The target is the sensory transduction protein regX3 from Micrococcales.

Target sequence: MIDLARREVHLDGDSLNLTFKEFELLNYLVENGTRTVGRDELLEGLWRNAEEVPNERTIDVHIRRLRSKLGRLANTVRTVRGQGYRFYEHPEVIVWAAPEYSI

Starting minibinder: SKAAVQRFAKRLTRRAYRLAVVFKKKYPTPENDRELLGLVYGHEDAAKAVRKQIGKLSEAELKRLLRAAFLRFLRNLKAFRPRARRRARRAAQQ

The predicted pose of the binder on its target:
């Protein structure tokens, strides 16, 4: 279960201990789950305000850490060779959206 | 054993998640999403409360309590369905 409003991820009823960046990475992929997201786009989206933007390998390290924490659901976050990463729906994964701003 | 109770609790929670995915897709409204989320959290809290009794209660009693929590979730889901259907139909007509 992924609760975007509360910024919580539960695996089989247990809260996952995601770092801020790991959650932001997952959230970005979930919100863009209809397409593959490139490493350049992920760097721009997650490190926009950083004084030093890390290299693209930083994305791969964070993906690896995120997948390790997702455990048996790691295949919801997949590498698309030569293109980036993509979130895939899973019958046990519910995404609860953050409230939409009406302005 | 502790491991057996934890595996049984996880299996029941996976079933709860599978049902919630189906209901969320079938009856998609903000009101339905809020109520359904509450039912899912309610099951998680109940299952967690039972798991906190590991070491204090027998495996058989713990599994009985986990089944009871899951049956309560199913009962609440059954009661939710008529409201969810009506809300989804009203939303689809707008």
């Amino acid at each position: 279960m992924i609760d975007l409003a509360r910024r919580e991820v539960h695996l089989d009823g247990d809260s996952l201990n995601l770092t801020f960046k790991e959650f932001e990475l997952l959230n970005y992929l979930v919100e863009n789950g209809t397409r593959t997201v490139g490493r350049d786009e992920l760097l721009e989206g997650l490190w926009r305000n950083a004084e030093e933007v890390p290299n693209e390998r930083t994305i791969d390290v964070h993906i690896r850490r995120l997948r390790s924490k997702l455990g048996r659901l790691a295949n919801t976050v997949r590498t698309v060779r030569g293109q980036g990463y993509r979130f895939y729906e899973h019958p046990e994964v519910i995404v609860w959206a953050a409230p939409e701003y009406s302005i | 054993s502790k491991a057996a109770v934890q595996r049984f609790a996880k299996r029941l929670t996976r079933r709860a998640y599978r049902l919630a995915v189906v209901f969320k897709k079938k009856y998609p409204t903000p009101e339905n999403d809020r109520e359904l989320l509450g039912l899912v959290y309610g099951h998680e809290d109940a299952a967690k409360a039972v798991r906190k009794q590991i070491g204090k209660l027998s495996e058989a009693e713990l599994k009985r309590l986990l089944r009871a929590a899951f049956l309560r979730f199913l009962r609440n889901l059954k009661a939710f369905r008529p409201r969810a259907r009506r809300r989804a139909r009203r939303a689809a007509q707008q």

All structures and binding outcomes here are computed predictions, not measurements.

## Design 1: Asp33→Pro and Glu44→Asp

Do the binder mutations Asp33→Pro and Glu44→Asp improve or worsen binding?

Prediction: They worsen it greatly. In the starting design, our current lead, Asp33 rests against target Trp96, while Glu44 hydrogen-bonds to target His10 and touches target Gly13. The mutant has no reliable bound pose. Proline may disrupt the second helix, or the shorter aspartate may fall short of its partner.

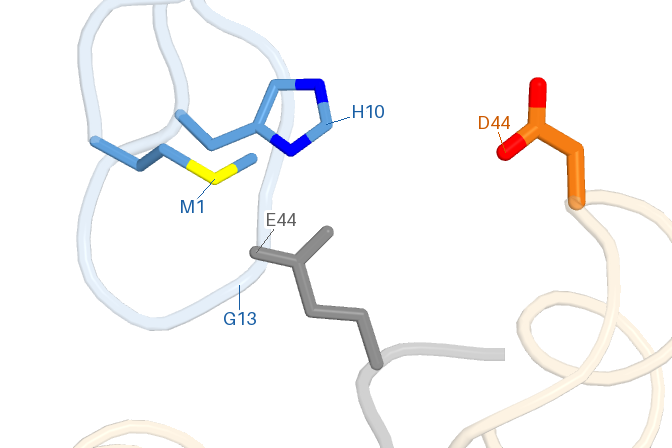
Glu44→Asp overlaid on the lead's pose, with the old side chain gray, the new one orange, and target Met1, His10 and Gly13 blue. Here and below, any dashes link polar atoms that lie close in one sampled model; the text follows the consensus of the predictions, so the two can differ.

## Design 2: Arg14→Tyr

What does Arg14→Tyr do to binding strength?

Prediction: Binding strength falls sharply. Binder Arg14 forms a salt bridge with target Asp12 and lies against target Arg72 and Glu92. With tyrosine, the binder cannot be placed confidently, suggesting that this largely acidic patch favors a positive charge.

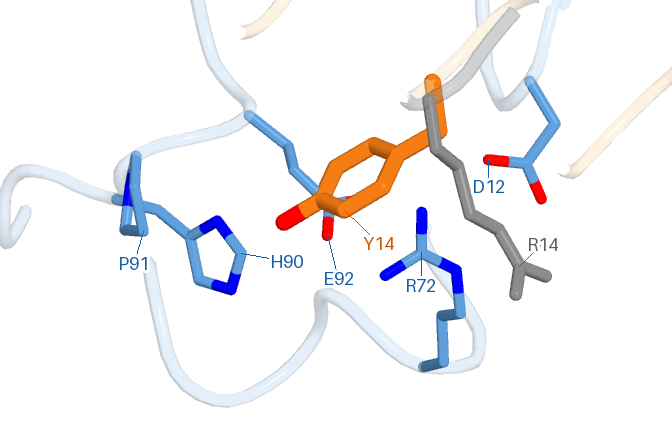
Arg14→Tyr overlaid on the lead's pose near target Asp12, Arg72 and Glu92.

## Design 3: Lys10→Leu and Ala20→Gly

After Lys10→Leu and Ala20→Gly, how does the binder compare with the current lead?

Prediction: It binds far worse. In the lead, Lys10 touches target Asp12 and Ala20 touches target Ile94, but the mutant yields no convincing complex. Losing a charge near the aspartate could hurt, as could a helix-loosening glycine.

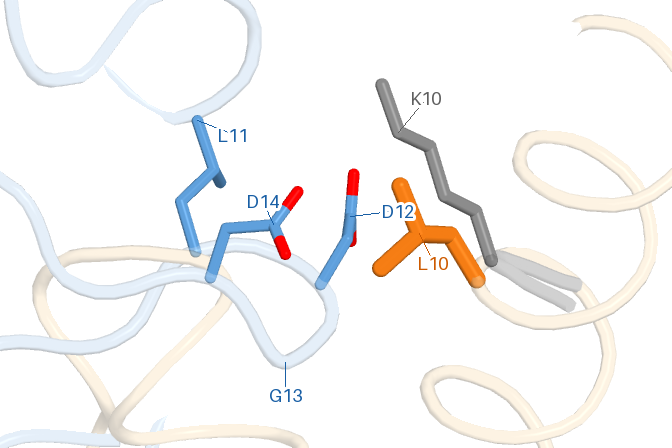
Lys10→Leu overlaid near target Asp12, Gly13 and Asp14.

## Design 4: Tyr17→His

Which way does affinity move with Tyr17→His?

Prediction: Downward. Binder Tyr17 contacts target Met1, Asp12, Glu92 and Ile94 and hydrogen-bonds to the backbone of target Gly13. Histidine keeps only the Glu92 and Ile94 contacts, probably because its smaller ring cannot match tyrosine's reach.

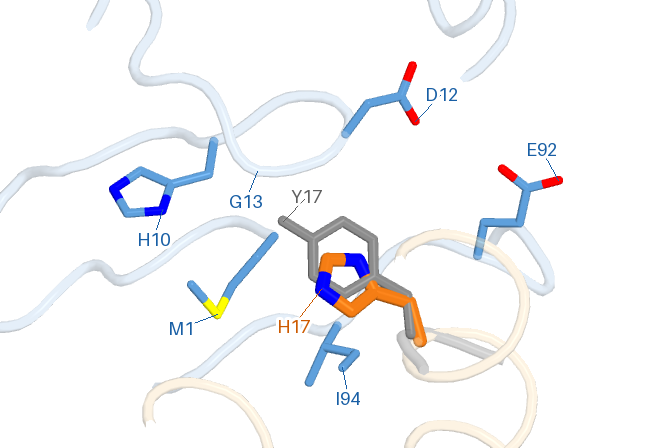
Tyr17→His among target Met1, Asp12, Gly13, Glu92 and Ile94.

## Design 5: Lys10→Trp and Arg18→His

Do Lys10→Trp and Arg18→His leave binding intact?

Prediction: No, they impair it severely. The lead's Lys10 meets target Asp12, and its Arg18 forms a salt bridge with target Glu92. The mutant finds no dependable pose, perhaps because both mutations remove positive charge facing acidic residues.

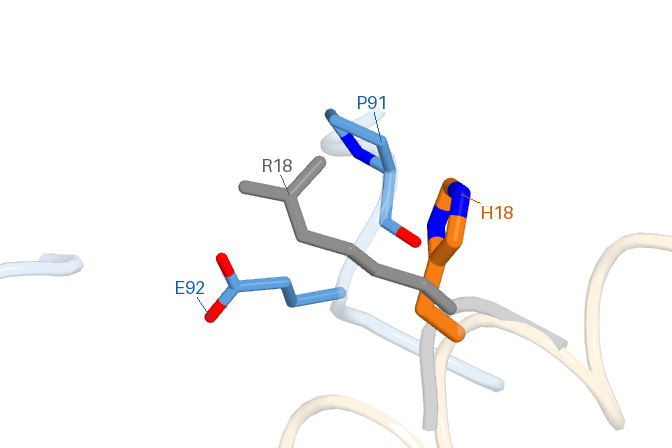
Arg18→His overlaid near target Pro91 and Glu92.

## Design 6: Arg18→Lys, Val21→Ala and Glu44→Asp

Would Arg18→Lys, Val21→Ala and Glu44→Asp raise or lower binding?

Prediction: Lower it, by a lot. In the lead, Arg18 pairs with target Glu92, Val21 covers target Pro91 and Ile94, and Glu44 hydrogen-bonds to target His10. Each replacement is chemically similar but shorter, and the combined loss of reach may explain why no clear binding mode emerges.

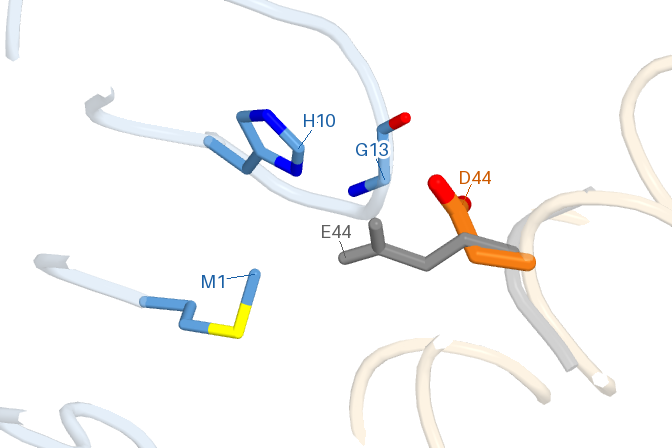
Glu44→Asp overlaid near target Met1, His10 and Gly13.

## Design 7: Val21→Met and Lys24→Val

Do Val21→Met and Lys24→Val improve or worsen binding?

Prediction: They make it much worse. Binder Val21 sits against target Pro91 and Ile94, and binder Lys24 lies along target Ile94 and Trp96. The mutant's placement is uncertain. Methionine may crowd its site, while valine may be too short to replace lysine's long hydrocarbon stem.

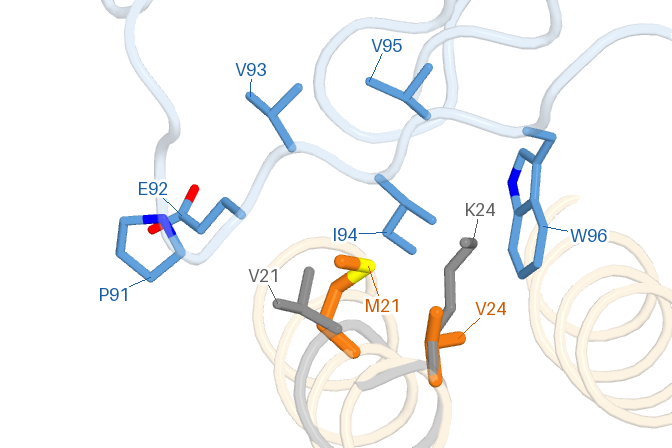
Val21→Met and Lys24→Val overlaid near target Pro91, Ile94 and Trp96.

## Design 8: Leu37→Val and Tyr41→Gly

How do Leu37→Val and Tyr41→Gly affect binding strength?

Prediction: It drops steeply. The lead's Leu37 contacts target Trp96, while its Tyr41 touches target Met1, Arg6 and His10 and hydrogen-bonds to target Asp3. No credible pose remains. Losing the tyrosine is a plausible cause, though it is not tested alone.

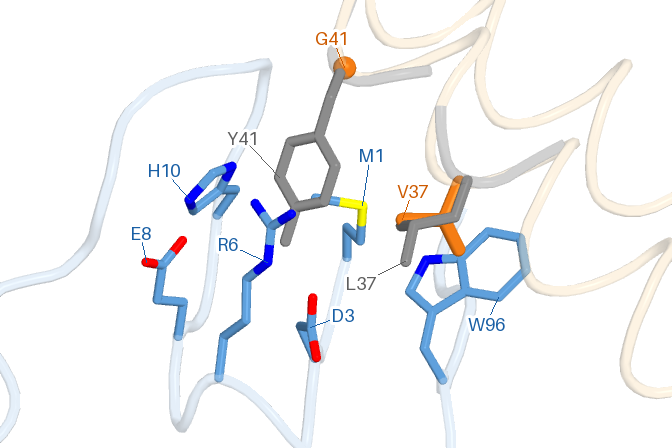
Leu37→Val and Tyr41→Gly overlaid near target Met1, Asp3, Arg6 and Trp96.

## Design 9: Arg11→Leu

With Arg11→Leu, how does the binder compare with the current lead?

Prediction: It binds better, and becomes the current lead. Neither side chain at this first-helix position touches the target consistently. Elsewhere, binder Tyr17 loses contact with target Asp12, and binder Val21 with target Pro91. The contacts do not explain the gain.

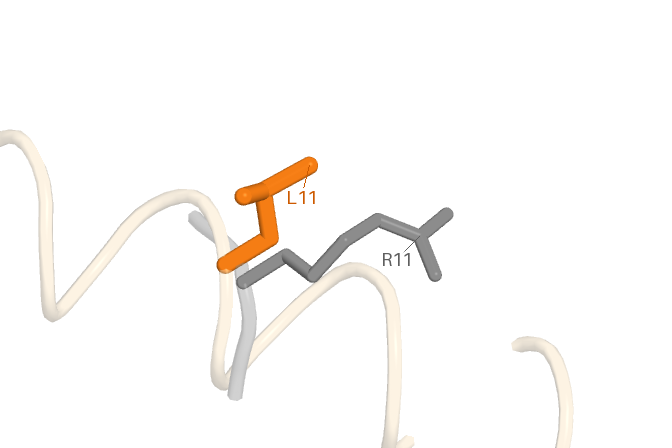
Arg11→Leu, with no target residue close enough to draw.

## Design 10: Tyr17→Leu and Leu37→Phe

Where does affinity go with Tyr17→Leu and Leu37→Phe?

Prediction: Far downward. Leucine cannot reproduce the hydrogen bond from binder Tyr17 to target Gly13, and phenylalanine adds bulk where binder Leu37 meets target Trp96. Either could account for the lack of a trustworthy complex.

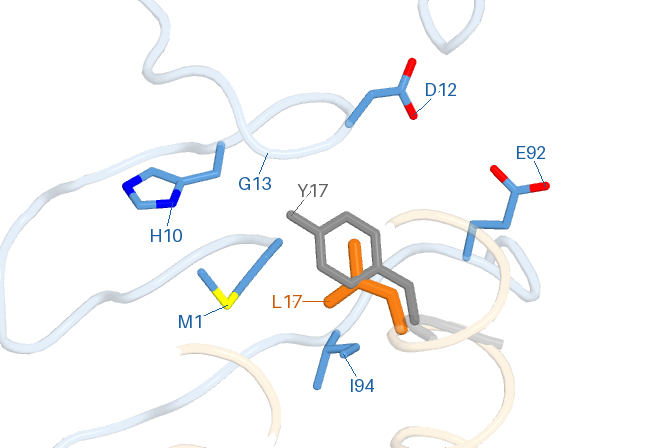
Tyr17→Leu overlaid near target Met1, Gly13, Glu92 and Ile94.

## Design 11: Lys10→Arg, Tyr41→Gln and Arg51→Asn

Do Lys10→Arg, Tyr41→Gln and Arg51→Asn leave binding intact?

Prediction: No, they weaken it drastically. In the lead, Lys10 touches target Asp12, Tyr41 hydrogen-bonds to target Asp3, and Arg51 forms a salt bridge with target Asp14. The mutant has no well-defined pose. Position 10 stays positive, so the lost ring at 41 and lost charge at 51 seem likelier causes.

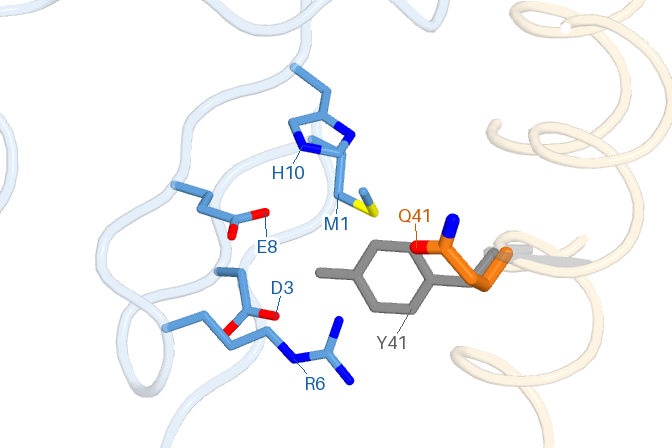
Tyr41→Gln overlaid near target Met1, Asp3 and Arg6.

## Design 12: Asp33→Asn, Leu37→Ala and Glu61→Val

Should Asp33→Asn, Leu37→Ala and Glu61→Val raise or lower binding?

Prediction: Raise it, most likely, and all three join the current lead. Binder Asn33 only grazes target Trp96, where aspartate rested against it, but Ala37 keeps its contact with that ring and binder Val40 gains one. Position 61, on the third helix, has no lasting target contact before or after. Alanine may let the ring settle differently, though no mutation can be credited alone.

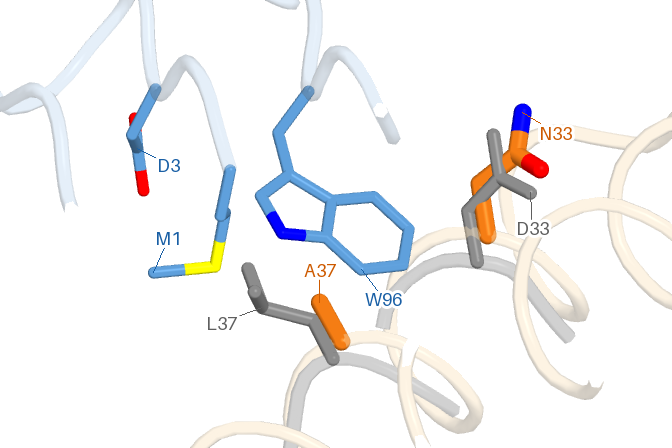
Leu37→Ala and Asp33→Asn with target Met1, Asp3 and Trp96.

## Design 13: Tyr17→Arg and Ala37→Gly

Do Tyr17→Arg and Ala37→Gly improve or worsen binding?

Prediction: They worsen it dramatically. The lead's Tyr17 engages target Met1, Gly13 and Glu92, and its Ala37 touches target Trp96. The mutant cannot be positioned reliably. Arginine may be a poor substitute for the aromatic ring, and glycine removes a packing methyl group and may loosen the helix.

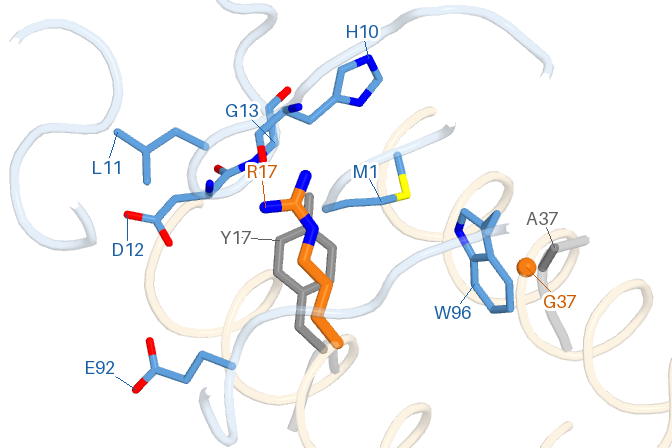
Tyr17→Arg and Ala37→Gly overlaid near target Met1, Gly13, Glu92 and Trp96.

## Design 14: Phe8→Leu and Glu44→Met

What is the impact of Phe8→Leu and Glu44→Met on binding strength?

Prediction: It increases, and both mutations carry forward. Binder Met44 trades glutamate's hydrogen bond to target His10 for packing against target Met1 and His10. Binder Tyr17 regains target Asp12 and Ile94 while losing Glu92, and binder Val21 regains target Pro91. A long nonpolar side chain may suit these target strands. Position 8 makes no consistent target contact either way, but could contribute indirectly.

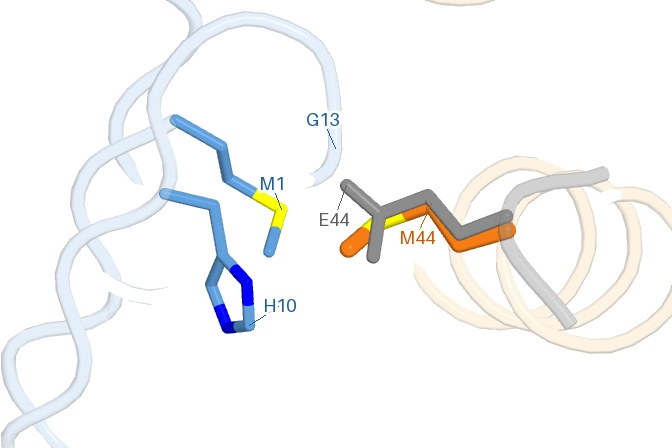
Glu44→Met beside target Met1, His10 and Gly13.

## Design 15: Arg18→Lys and Ala37→Arg

Following Arg18→Lys and Ala37→Arg, how does the binder compare with the current lead?

Prediction: It binds better and takes over as the lead. Binder Lys18 still touches target Glu92 but loses the salt bridge. Binder Arg37 keeps the contact with target Trp96, forms a salt bridge with target Asp3 and lies against target Arg6. The new bridge may outweigh both the lost one and the nearby like charge, although the mutations are not separated.

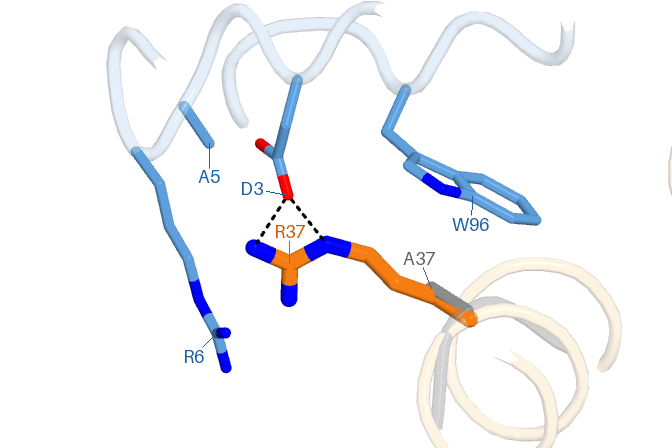
Ala37→Arg among target Asp3, Ala5, Arg6 and Trp96.

## Design 16: Arg37→Trp

In which direction does Arg37→Trp move affinity?

Prediction: Sharply downward, so the current lead stands. Tryptophan cannot replace binder Arg37's salt bridge to target Asp3, and no convincing pose emerges. Since uncharged leucine and alanine are tolerated here, the bulky ring probably also fits poorly beside target Arg6 and Trp96.

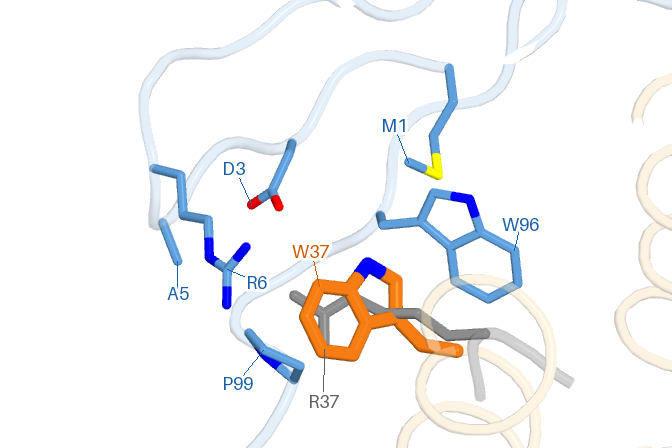
Arg37→Trp with target Asp3, Arg6 and Trp96.

## What the predictions favor

Design 15 is the best overall, with predicted binding far better than the start. It carries Phe8→Leu, Arg11→Leu, Arg18→Lys, Asp33→Asn, Leu37→Arg, Glu44→Met and Glu61→Val.

Final sequence: SKAAVQRLAKLLTRRAYKLAVVFKKKYPTPENNRELRGLVYGHMDAAKAVRKQIGKLSEAVLKRLLRAAFLRFLRNLKAFRPRARRRARRAAQQ

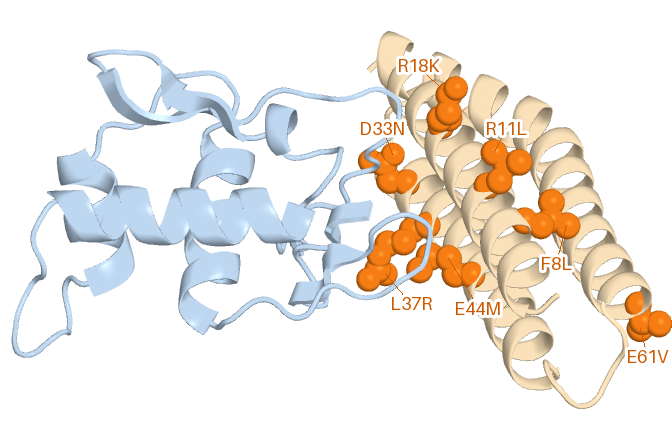
The final complex, with the target pale blue, the binder pale orange and side chains that differ from the start as orange spheres.

The modelled interface rests on the binder's first two helices. It favors positive side chains at binder positions 10, 14, 18 and 51, facing the target's acidic loop residues Asp12, Asp14 and Glu92. It also favors tyrosines at 17 and 41, which combine packing with hydrogen bonds to target Gly13 and Asp3, respectively. Single mutations support binder Arg14 and Tyr17, while evidence for the others comes from combinations.

Binder Ala20, Val21, Lys24, Leu36 and Val40 supply hydrocarbon surface for the patch formed by target Pro91, Ile94 and Trp96. The best design adds a flexible, nonpolar methionine at 44 and an arginine at 37 that reaches target Asp3. Leucine is favored at 11 despite having no regular target contact.

The predictions argue against tyrosine at 14, histidine at 17 and tryptophan at 37. More tentatively, they discourage putting proline or glycine in the interface helices, shortening position 44 to aspartate, and removing either interface tyrosine.